# Side-chain replacements in a nanobody modelled against a DUF5659 protein

The starting design was a 124-residue nanobody (VHH), set against a DUF5659 domain-containing protein from the Microgenomates group through its three CDR loops and part of its framework. Every structure and binding outcome described here was predicted by computation, not measured. Residues are numbered sequentially along each chain, without an antibody numbering scheme.

Target sequence, possibly one domain of the protein: MDKQYKTKDIFEAAWIYSQNIPLLWLEPDGRYFWFVFENKSIVEPLASQYWSQKAEGNIKQFVNSLKTLKDLIFSQKGEWRENSK

Starting design: QVQLVETGGGLVQPGGSLRLSCTASGFTFSSDSMNWVRQAPGKGLEWLSGISSDGSSISYADSVKGRFTISRDNAKNTLYLQMNSLQPDDTAVYFCARYANTRSGGLRSPKVYWGQGTQVTVSS

Co-folded model of the target and the binder:
């Protein structure tokens, strides 16, 4: 049983994140990152809702989640080593 | 207050082994994912491995897969990294890192916290 759900699609990741699913970490893959979430069995139905155009939720929360994930990627590329140092 | 303290570094010969420990305090260790990262001289941070809160999900960077093993003991609030087949390119300061998913006013802001690090030097 695979316990992780990974995606490179920031919009799908933002949808999942907006539904209060904690982000485990980012896995680097060249110039981009996999967004890694735990509990694949919970995340897969959310991802399915998104791709089938059945996802419903707070639009502002989705937009905020998208901004947060974009900021995280930017921070990891340029500012990571400055945290706590 | 949150603290992460890395220990177990040292000087080893190529091909050798070391086990790093990271002792956590000031937060609920068993509720967070944990990671190992390193910084080689003159280089940026390199993510090495992550482990979920209950240890059920683990990932490794390709550069260490098969040689390094991450584990955790939630009863002891301790994260581990077993490093085998060490090479000179593994020389670095090693940090454990906590990935916190905080929520403020409807916005989540993930932050990474780490300690002061422990030096690993691989040299003959």
């Amino acid at each position: 049983m695979d316990k992780q759900y990974k995606t490179k699609d920031i919009f799908e990741a933002a949808w999942i994140y907006s539904q209060n699913i904690p982000l485990l970490w980012l896995e680097p893959d060249g110039r981009y990152f996999w967004f890694v979430f735990e509990n694949k069995s919970i995340v897969e139905p959310l991802a399915s809702q998104y791709w089938s155009q059945k996802a419903e939720g707070n639009i502002k929360q989705f937009v905020n989640s998208l901004k947060t994930l974009k900021d995280l990627i930017f921070s990891q590329k340029g500012e990571w080593r400055e945290n706590s140092k | 207050q949150v603290q992460l303290v890395e220990t177990g570094g040292g000087l080893v010969q190529p091909g050798g082994s070391l086990r790093l420990s990271c002792t956590a305090s000031g937060f609920t260790f068993s509720s967070d994912s944990m990671n190992w990262v390193r910084q080689a001289p003159g280089k940026g941070l390199e993510w090495l491995s992550g482990i979920s809160s209950d240890g059920s999900s683990i990932s490794y960077a390709d550069s260490v897969k098969g040689r390094f093993t991450i584990s955790r003991d939630n009863a002891k609030n301790t994260l581990y990294l077993q490093m085998n087949s060490l090479q000179p390119d593994d020389t670095a300061v090693y940090f454990c890192a906590r990935y916190a998913n905080t929520r403020s006013g409807g916005l989540r802001s993930p932050k990474v916290y780490w300690g002061q690090g422990t030096q690993v030097t691989v040299s003959s």

On a target strand, Trp25 was surrounded by the binder's Ser33, Trp47, Ser59 and Tyr99. Ser33 also hydrogen-bonded to the backbone of target Leu24, and Tyr99 to target Gln76. Further along CDR3, Leu107 and Pro110 lay against the target's helical residues Asn64, Thr68 and Leu72, while Arg108 reached target Tyr17 and Asn20. The binder's Val37, Leu45, Trp47, Val112 and Trp114 gathered around Trp80 in a target loop. This sequence served as the first working design.

## 1. S33W+Y99L

S33W+Y99L, in CDR1 and CDR3, was predicted to be deleterious. The variant could not be placed reliably on the target, so its contacts were unknown. Both original residues had combined a hydrogen bond with packing against target Trp25. Tryptophan may have crowded that site, and leucine lacked tyrosine's hydroxyl, but the two effects could not be separated.

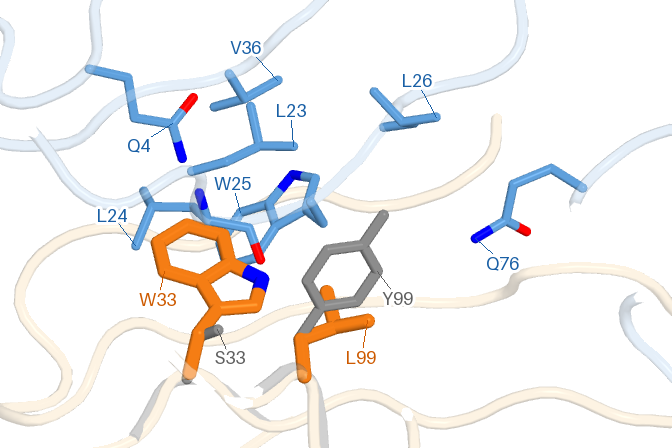
S33W+Y99L laid onto the earlier pose near target Leu24, Trp25 and Gln76, with old side chains gray, new ones orange and target residues blue. In every panel, a dashed line is a polar contact in that particular model; the text counts only contacts that most of the models share.

## 2. L107Q+R108P

The CDR3 pair L107Q+R108P was predicted to be neutral. Gln107 gave up leucine's contact with target Asn64. Pro108 only grazed target Thr68, whereas arginine had rested against target Tyr17 and hydrogen-bonded to Asn20. These interactions appeared dispensable, and the working design was unchanged.

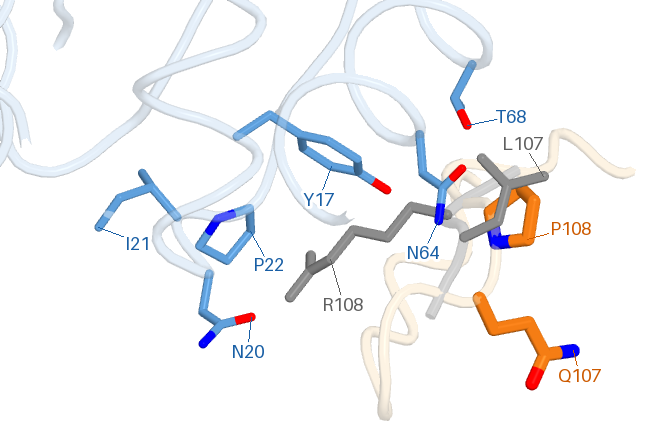
L107Q+R108P beside target Tyr17, Asn20, Asn64 and Thr68.

## 3. R103Y+G106N+L107I

Computed binding stayed about level with R103Y+G106N+L107I, which was not retained. In CDR3, Arg103 and Gly106 had only brushed target Asn20 and Asn64, and their replacements found no stable partner. Ile107 met target Asn64 more loosely than leucine had, while binder Asn101 gained a hydrogen bond to target Tyr17.

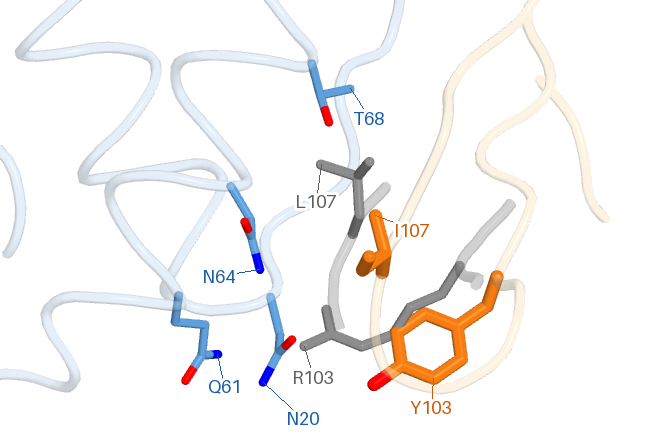
R103Y+L107I with target Asn20, Gln61, Asn64 and Thr68.

## 4. N35I+N101F+G106L

With N35I+N101F+G106L, computed binding went up sharply, and the variant became the working design. In CDR1, Ile35 packed against target Trp25, which asparagine had scarcely reached. In CDR3, Phe101 lay against target Pro22 and Leu23, giving up a hydrogen bond to the Leu23 backbone, and Leu106 remained marginal beside target Asn64. Binder Ser59 lost its hydrogen bond to target Gln4. A hydrophobic side chain against the Trp25 indole was a plausible source of the gain, although this variant isolated none of the replacements.

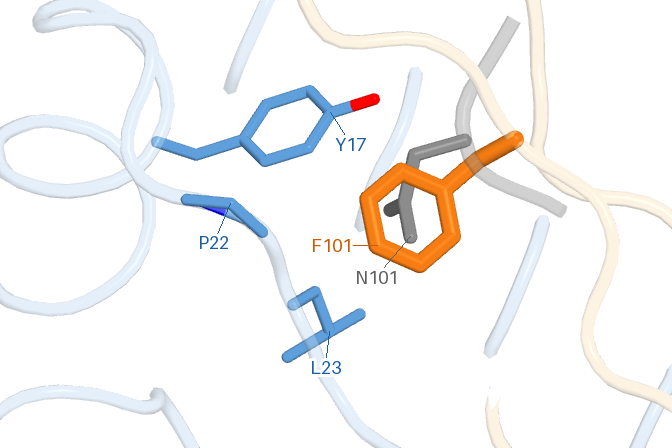
N101F beside target Tyr17, Pro22 and Leu23.

## 5. S57Q+F101N+V112Y

S57Q+F101N+V112Y lowered computed binding. Gln57 in CDR2 reached target Lys3 and Leu24, and Asn101 exchanged phenylalanine's packing for a hydrogen bond to target Tyr17. In CDR3, Tyr112 replaced a lightly engaged valine, leaned on target Gln76 and hydrogen-bonded to the target's Leu26 backbone. Binder Tyr99 lost its hydrogen bonds to those same residues, though it gained packing elsewhere. The new tyrosine may therefore have competed with Tyr99 for its partners.

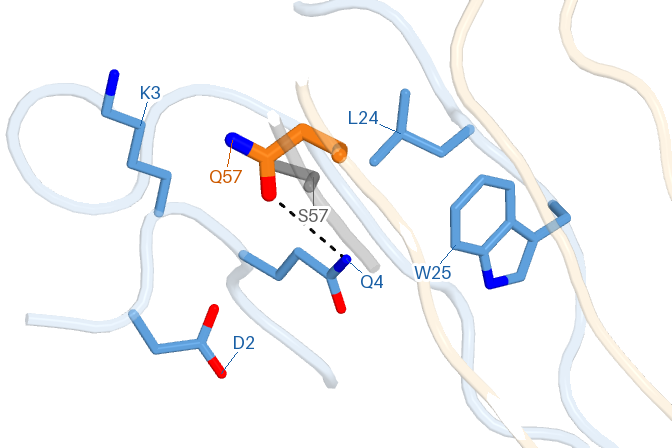
S57Q near target Lys3, Gln4, Leu24 and Trp25.

## 6. Y99L+S109L+P110L

The CDR3 variant Y99L+S109L+P110L was predicted to be deleterious. Leu99 still met target Trp25 but could not reproduce tyrosine's hydrogen bonds to target Leu26 and Gln76. Leu109 had no lasting contact, and Leu110 kept target Leu72 while losing Thr68. The binder also shifted, and its Trp114 parted from target Glu79. Added hydrophobic surface apparently did not make up for these losses.

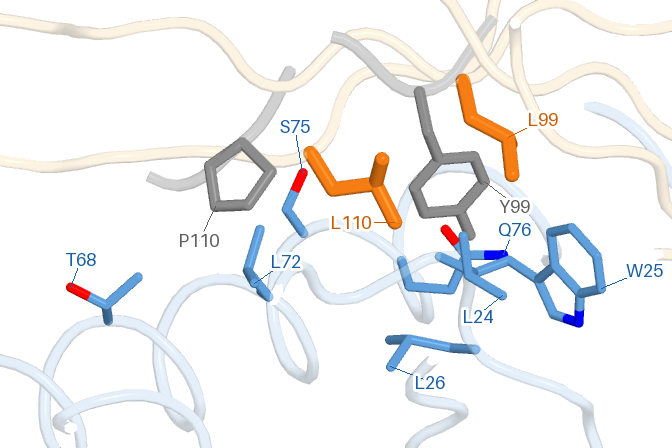
Y99L+P110L with target Trp25, Leu26, Thr68, Leu72 and Gln76.

## 7. G50V+R103M

Computed binding went down steeply with G50V+R103M, and no dependable pose emerged. Gly50 in CDR2 had sat just within reach of target Trp25, and Arg103 at the edge of target Asn20. Because position 103 had accepted tyrosine in variant 3, the likelier cause was a lack of room for valine at position 50.

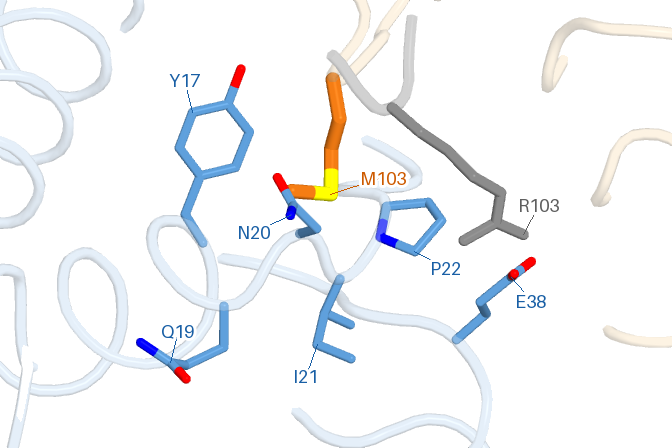
R103M laid onto the earlier pose near target Tyr17, Asn20 and Pro22.

## 8. G50V+Y99P

G50V+Y99P was predicted to be strongly deleterious. The model gave no trustworthy placement from which to read new contacts. Besides possible crowding from Val50, proline removed the ring and hydroxyl through which Tyr99 had engaged target Trp25, Leu26 and Gln76, and it may have distorted the base of CDR3.

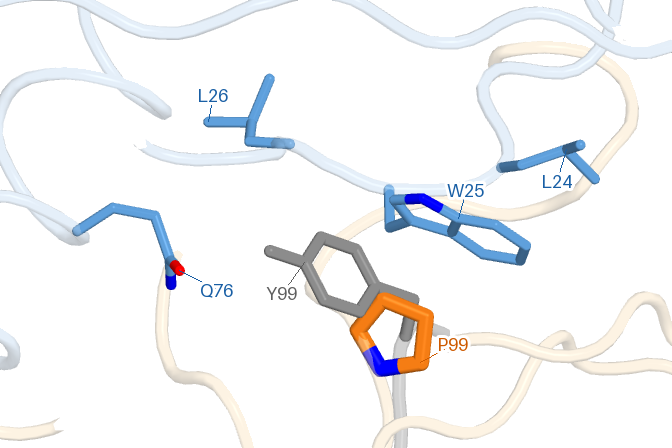
Y99P laid onto the earlier pose beside target Trp25, Leu26 and Gln76.

## 9. Y99H+L106G

Y99H+L106G brought computed binding down. His99 preserved packing with target Trp25 but made neither of tyrosine's hydrogen bonds, perhaps because it was too short. Position 106 exchanged a faint contact with target Asn64 for one with Thr68, and binder Phe101 gained target Leu72. The contacts suggested that an aromatic ring alone was insufficient at position 99, though glycine could also have loosened the loop.

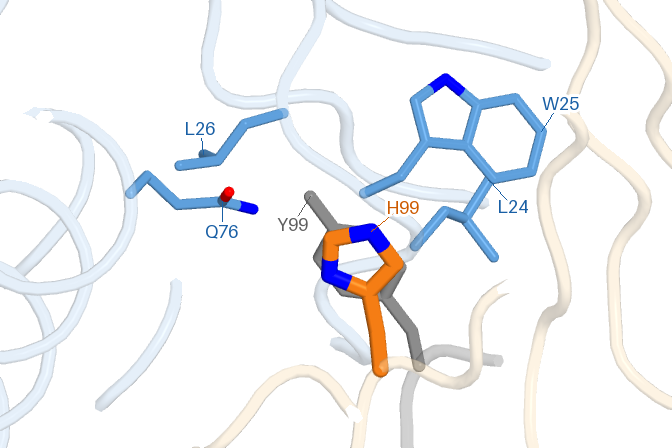
Y99H with target Leu24, Trp25, Leu26 and Gln76.

## 10. F101M

The single replacement F101M was predicted to be neutral and was not carried forward. Methionine kept the contact with target Leu23 and traded Pro22 for Tyr17. Binder Ser59 regained its hydrogen bond to target Gln4, while binder Trp114 lost target Glu79. Position 101 thus seemed not to require an aromatic ring.

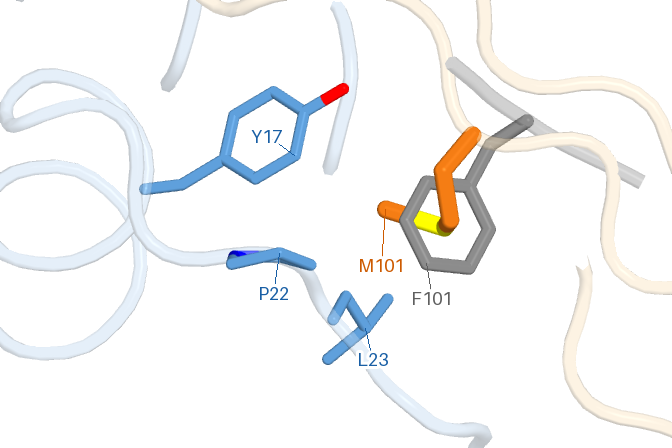
F101M among target Tyr17, Pro22 and Leu23.

## 11. S57D+R108A+P110A

S57D+R108A+P110A was predicted to be deleterious. Asp57 sat more closely against target Gln4 and Leu24 than serine had, but brought a negative charge near target Glu38. Ala110 kept target Leu72 and lost proline's packing with Thr68. New hydrogen bonds, from the Ala108 backbone to target Thr68 and from binder Ser59 to target Gln4, did not compensate. Charge repulsion and reduced packing were both possible causes.

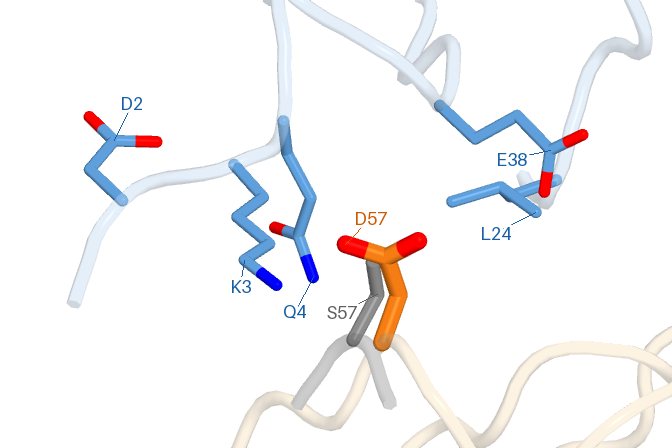
S57D near target Gln4, Leu24 and Glu38.

## 12. S52T+S57R+V112I

A large fall in computed binding followed S52T+S57R+V112I. Each new side chain nevertheless made firmer contact than its predecessor: Thr52 with target Leu24 and Trp25, Arg57 with target Glu38, and Ile112 with target Leu72 and Gln76. Hydrogen bonds were lost between binder Ser33 and the target's Leu24 backbone, and between binder Trp114 and target Glu79. Extra bulk in CDR2 may have disturbed the fit along the target strand.

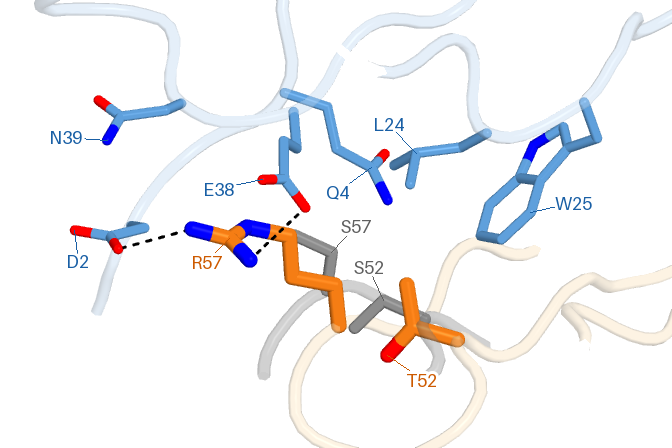
S52T+S57R beside target Leu24, Trp25 and Glu38.

## 13. G50Y+Y99F+G105M

For G50Y+Y99F+G105M, computed binding dropped far below that of the working design, and the pose could not be established. Tyr50 introduced a large ring where glycine had adjoined target Trp25, and Phe99 lacked the hydrogen-bonding hydroxyl. Gly105 in CDR3 had held no consistent contact. The result fitted a space restriction at position 50 without proving one.

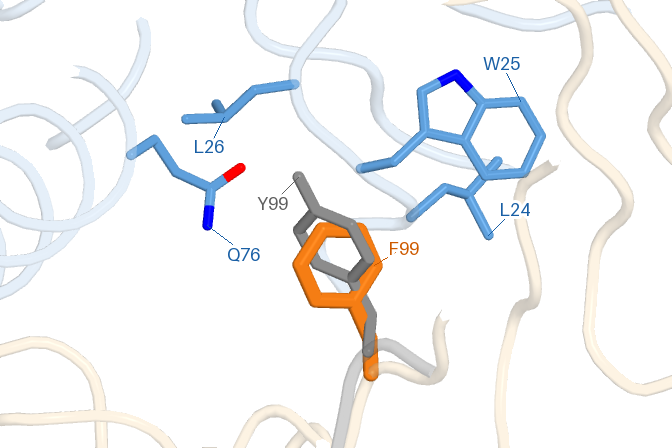
Y99F laid onto the earlier pose near target Trp25, Leu26 and Gln76.

## 14. R108P

R108P alone left computed binding essentially unchanged and was not adopted. In this background, arginine only skimmed target Tyr17 and Thr68. The Pro108 backbone accepted a hydrogen bond from target Tyr17, and binder Ser59 again bonded to target Gln4. As in variant 2, the arginine side chain appeared to contribute little.

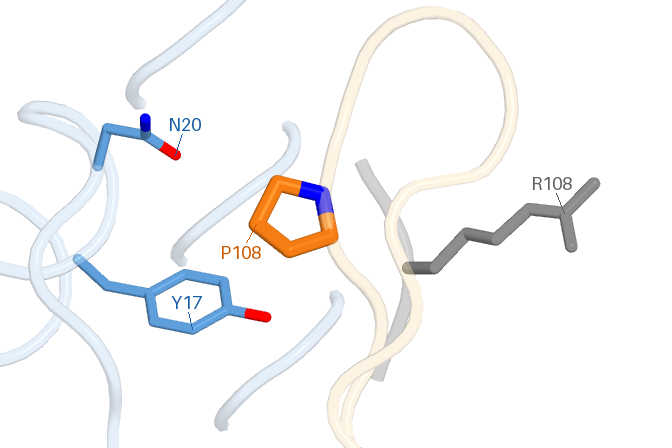
R108P near target Tyr17 and Asn20, with the old binder laid onto the new pose.

## 15. F101N

The reversion F101N was predicted to be beneficial and entered the working design. Asn101 gave up packing with target Pro22 and Leu23 and only lightly touched Tyr17. Its binder neighbour Thr102, however, now hydrogen-bonded to the target's Leu23 backbone through both main chain and side chain, and binder Ser59 recovered target Gln4. The smaller residue may have let the loop settle closer. By implication, the gain in variant 4 had come from N35I, G106L or both, and the loss in variant 5 from S57Q, V112Y or both.

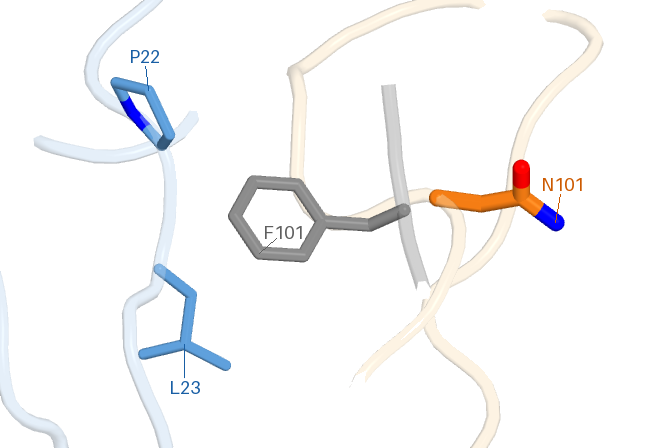
F101N beside target Pro22 and Leu23.

## 16. S31K+L106G+P110V

S31K+L106G+P110V was predicted to be strongly deleterious, leaving no credible arrangement of the complex. Pro110 had rested against target Thr68 and Leu72, whereas neither Ser31 in CDR1 nor Leu106 had consistently touched the target. The contacts did not reveal which replacement was responsible.

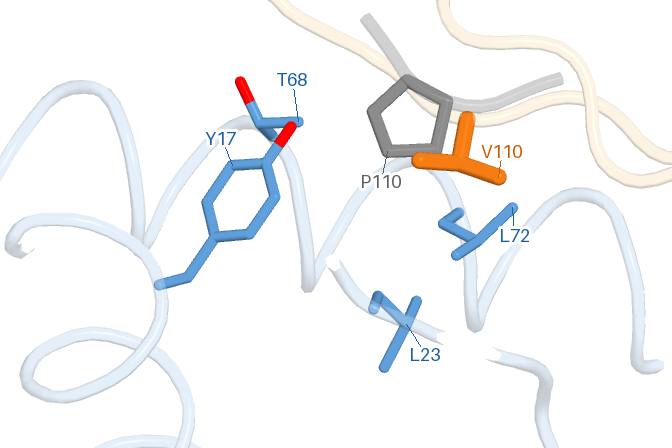
P110V laid onto the earlier pose near target Tyr17, Leu23, Thr68 and Leu72.

## 17. P110V+V112I

Computed binding went up with P110V+V112I, and both replacements were kept. Where proline had lain against target Thr68 and Leu72, Val110 packed with target Tyr17 and Leu23 and hydrogen-bonded through its backbone to Thr68. Ile112 took over target Leu72, whereas valine had contacted Gln76. Binder Thr102 lost its hold on target Leu23, but binder Asn101, Leu107 and Arg108 engaged target Tyr17, Asn64 and Asn20, respectively. Each replacement had appeared separately in a strongly deleterious variant, so either they complemented one another or their earlier companions had caused those losses.

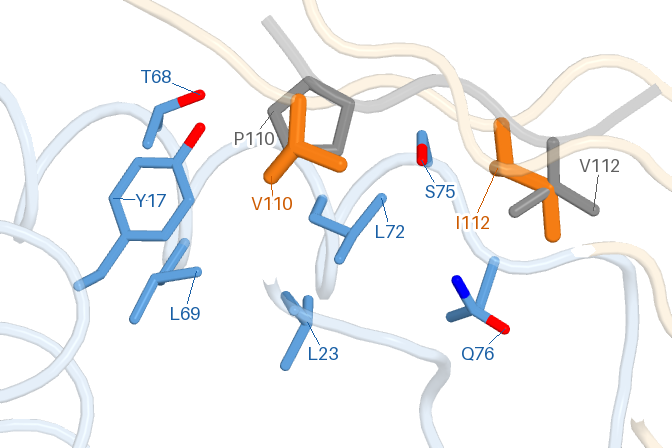
P110V+V112I with target Tyr17, Leu23, Thr68, Leu72 and Gln76.

## The resulting design and the target's preferences

Variant 17 was the best design overall, differing from the start by N35I+G106L+P110V+V112I. Its predicted binding was far better than that of the starting design, although the interface was modelled with only moderate confidence.

Final design: QVQLVETGGGLVQPGGSLRLSCTASGFTFSSDSMIWVRQAPGKGLEWLSGISSDGSSISYADSVKGRFTISRDNAKNTLYLQMNSLQPDDTAVYFCARYANTRSGLLRSVKIYWGQGTQVTVSS

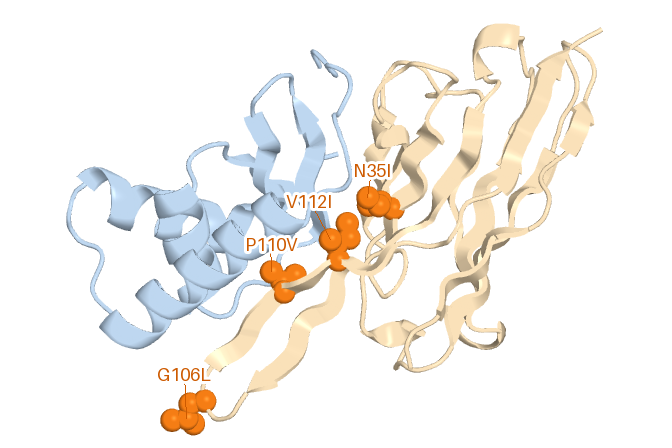
The whole final complex, with the target pale blue, the binder pale orange and the side chains that differ from the start as orange spheres.

The predictions favored a close fit around target Trp25, built from the binder's small polar Ser33, hydrophobic Ile35, and aromatic Trp47 and Tyr99. Tyrosine supplied both packing and a hydrogen bond to the target's Leu26 backbone, and every variant lacking it fared worse, although it was never replaced alone. Branched aliphatic residues at binder positions 110 and 112 together suited target Tyr17, Leu23 and Leu72. Asparagine was preferred to phenylalanine at binder position 101, and Leu106 appeared worth keeping despite little direct contact. The hydrophobic framework residues Val37, Leu45, Trp47 and Trp114 enclosed target Trp80 but were never varied.

The predictions argued against variants that enlarged binder Gly50, placed tyrosine at 112, or replaced Ser57 with a longer or charged residue near target Glu38, though each of these changes came with others. Binder positions 107 and 108 seemed tolerant. Overall, the models favored added hydrophobic packing that left the hydrogen bonds of Ser33 and Tyr99 to the target strand intact.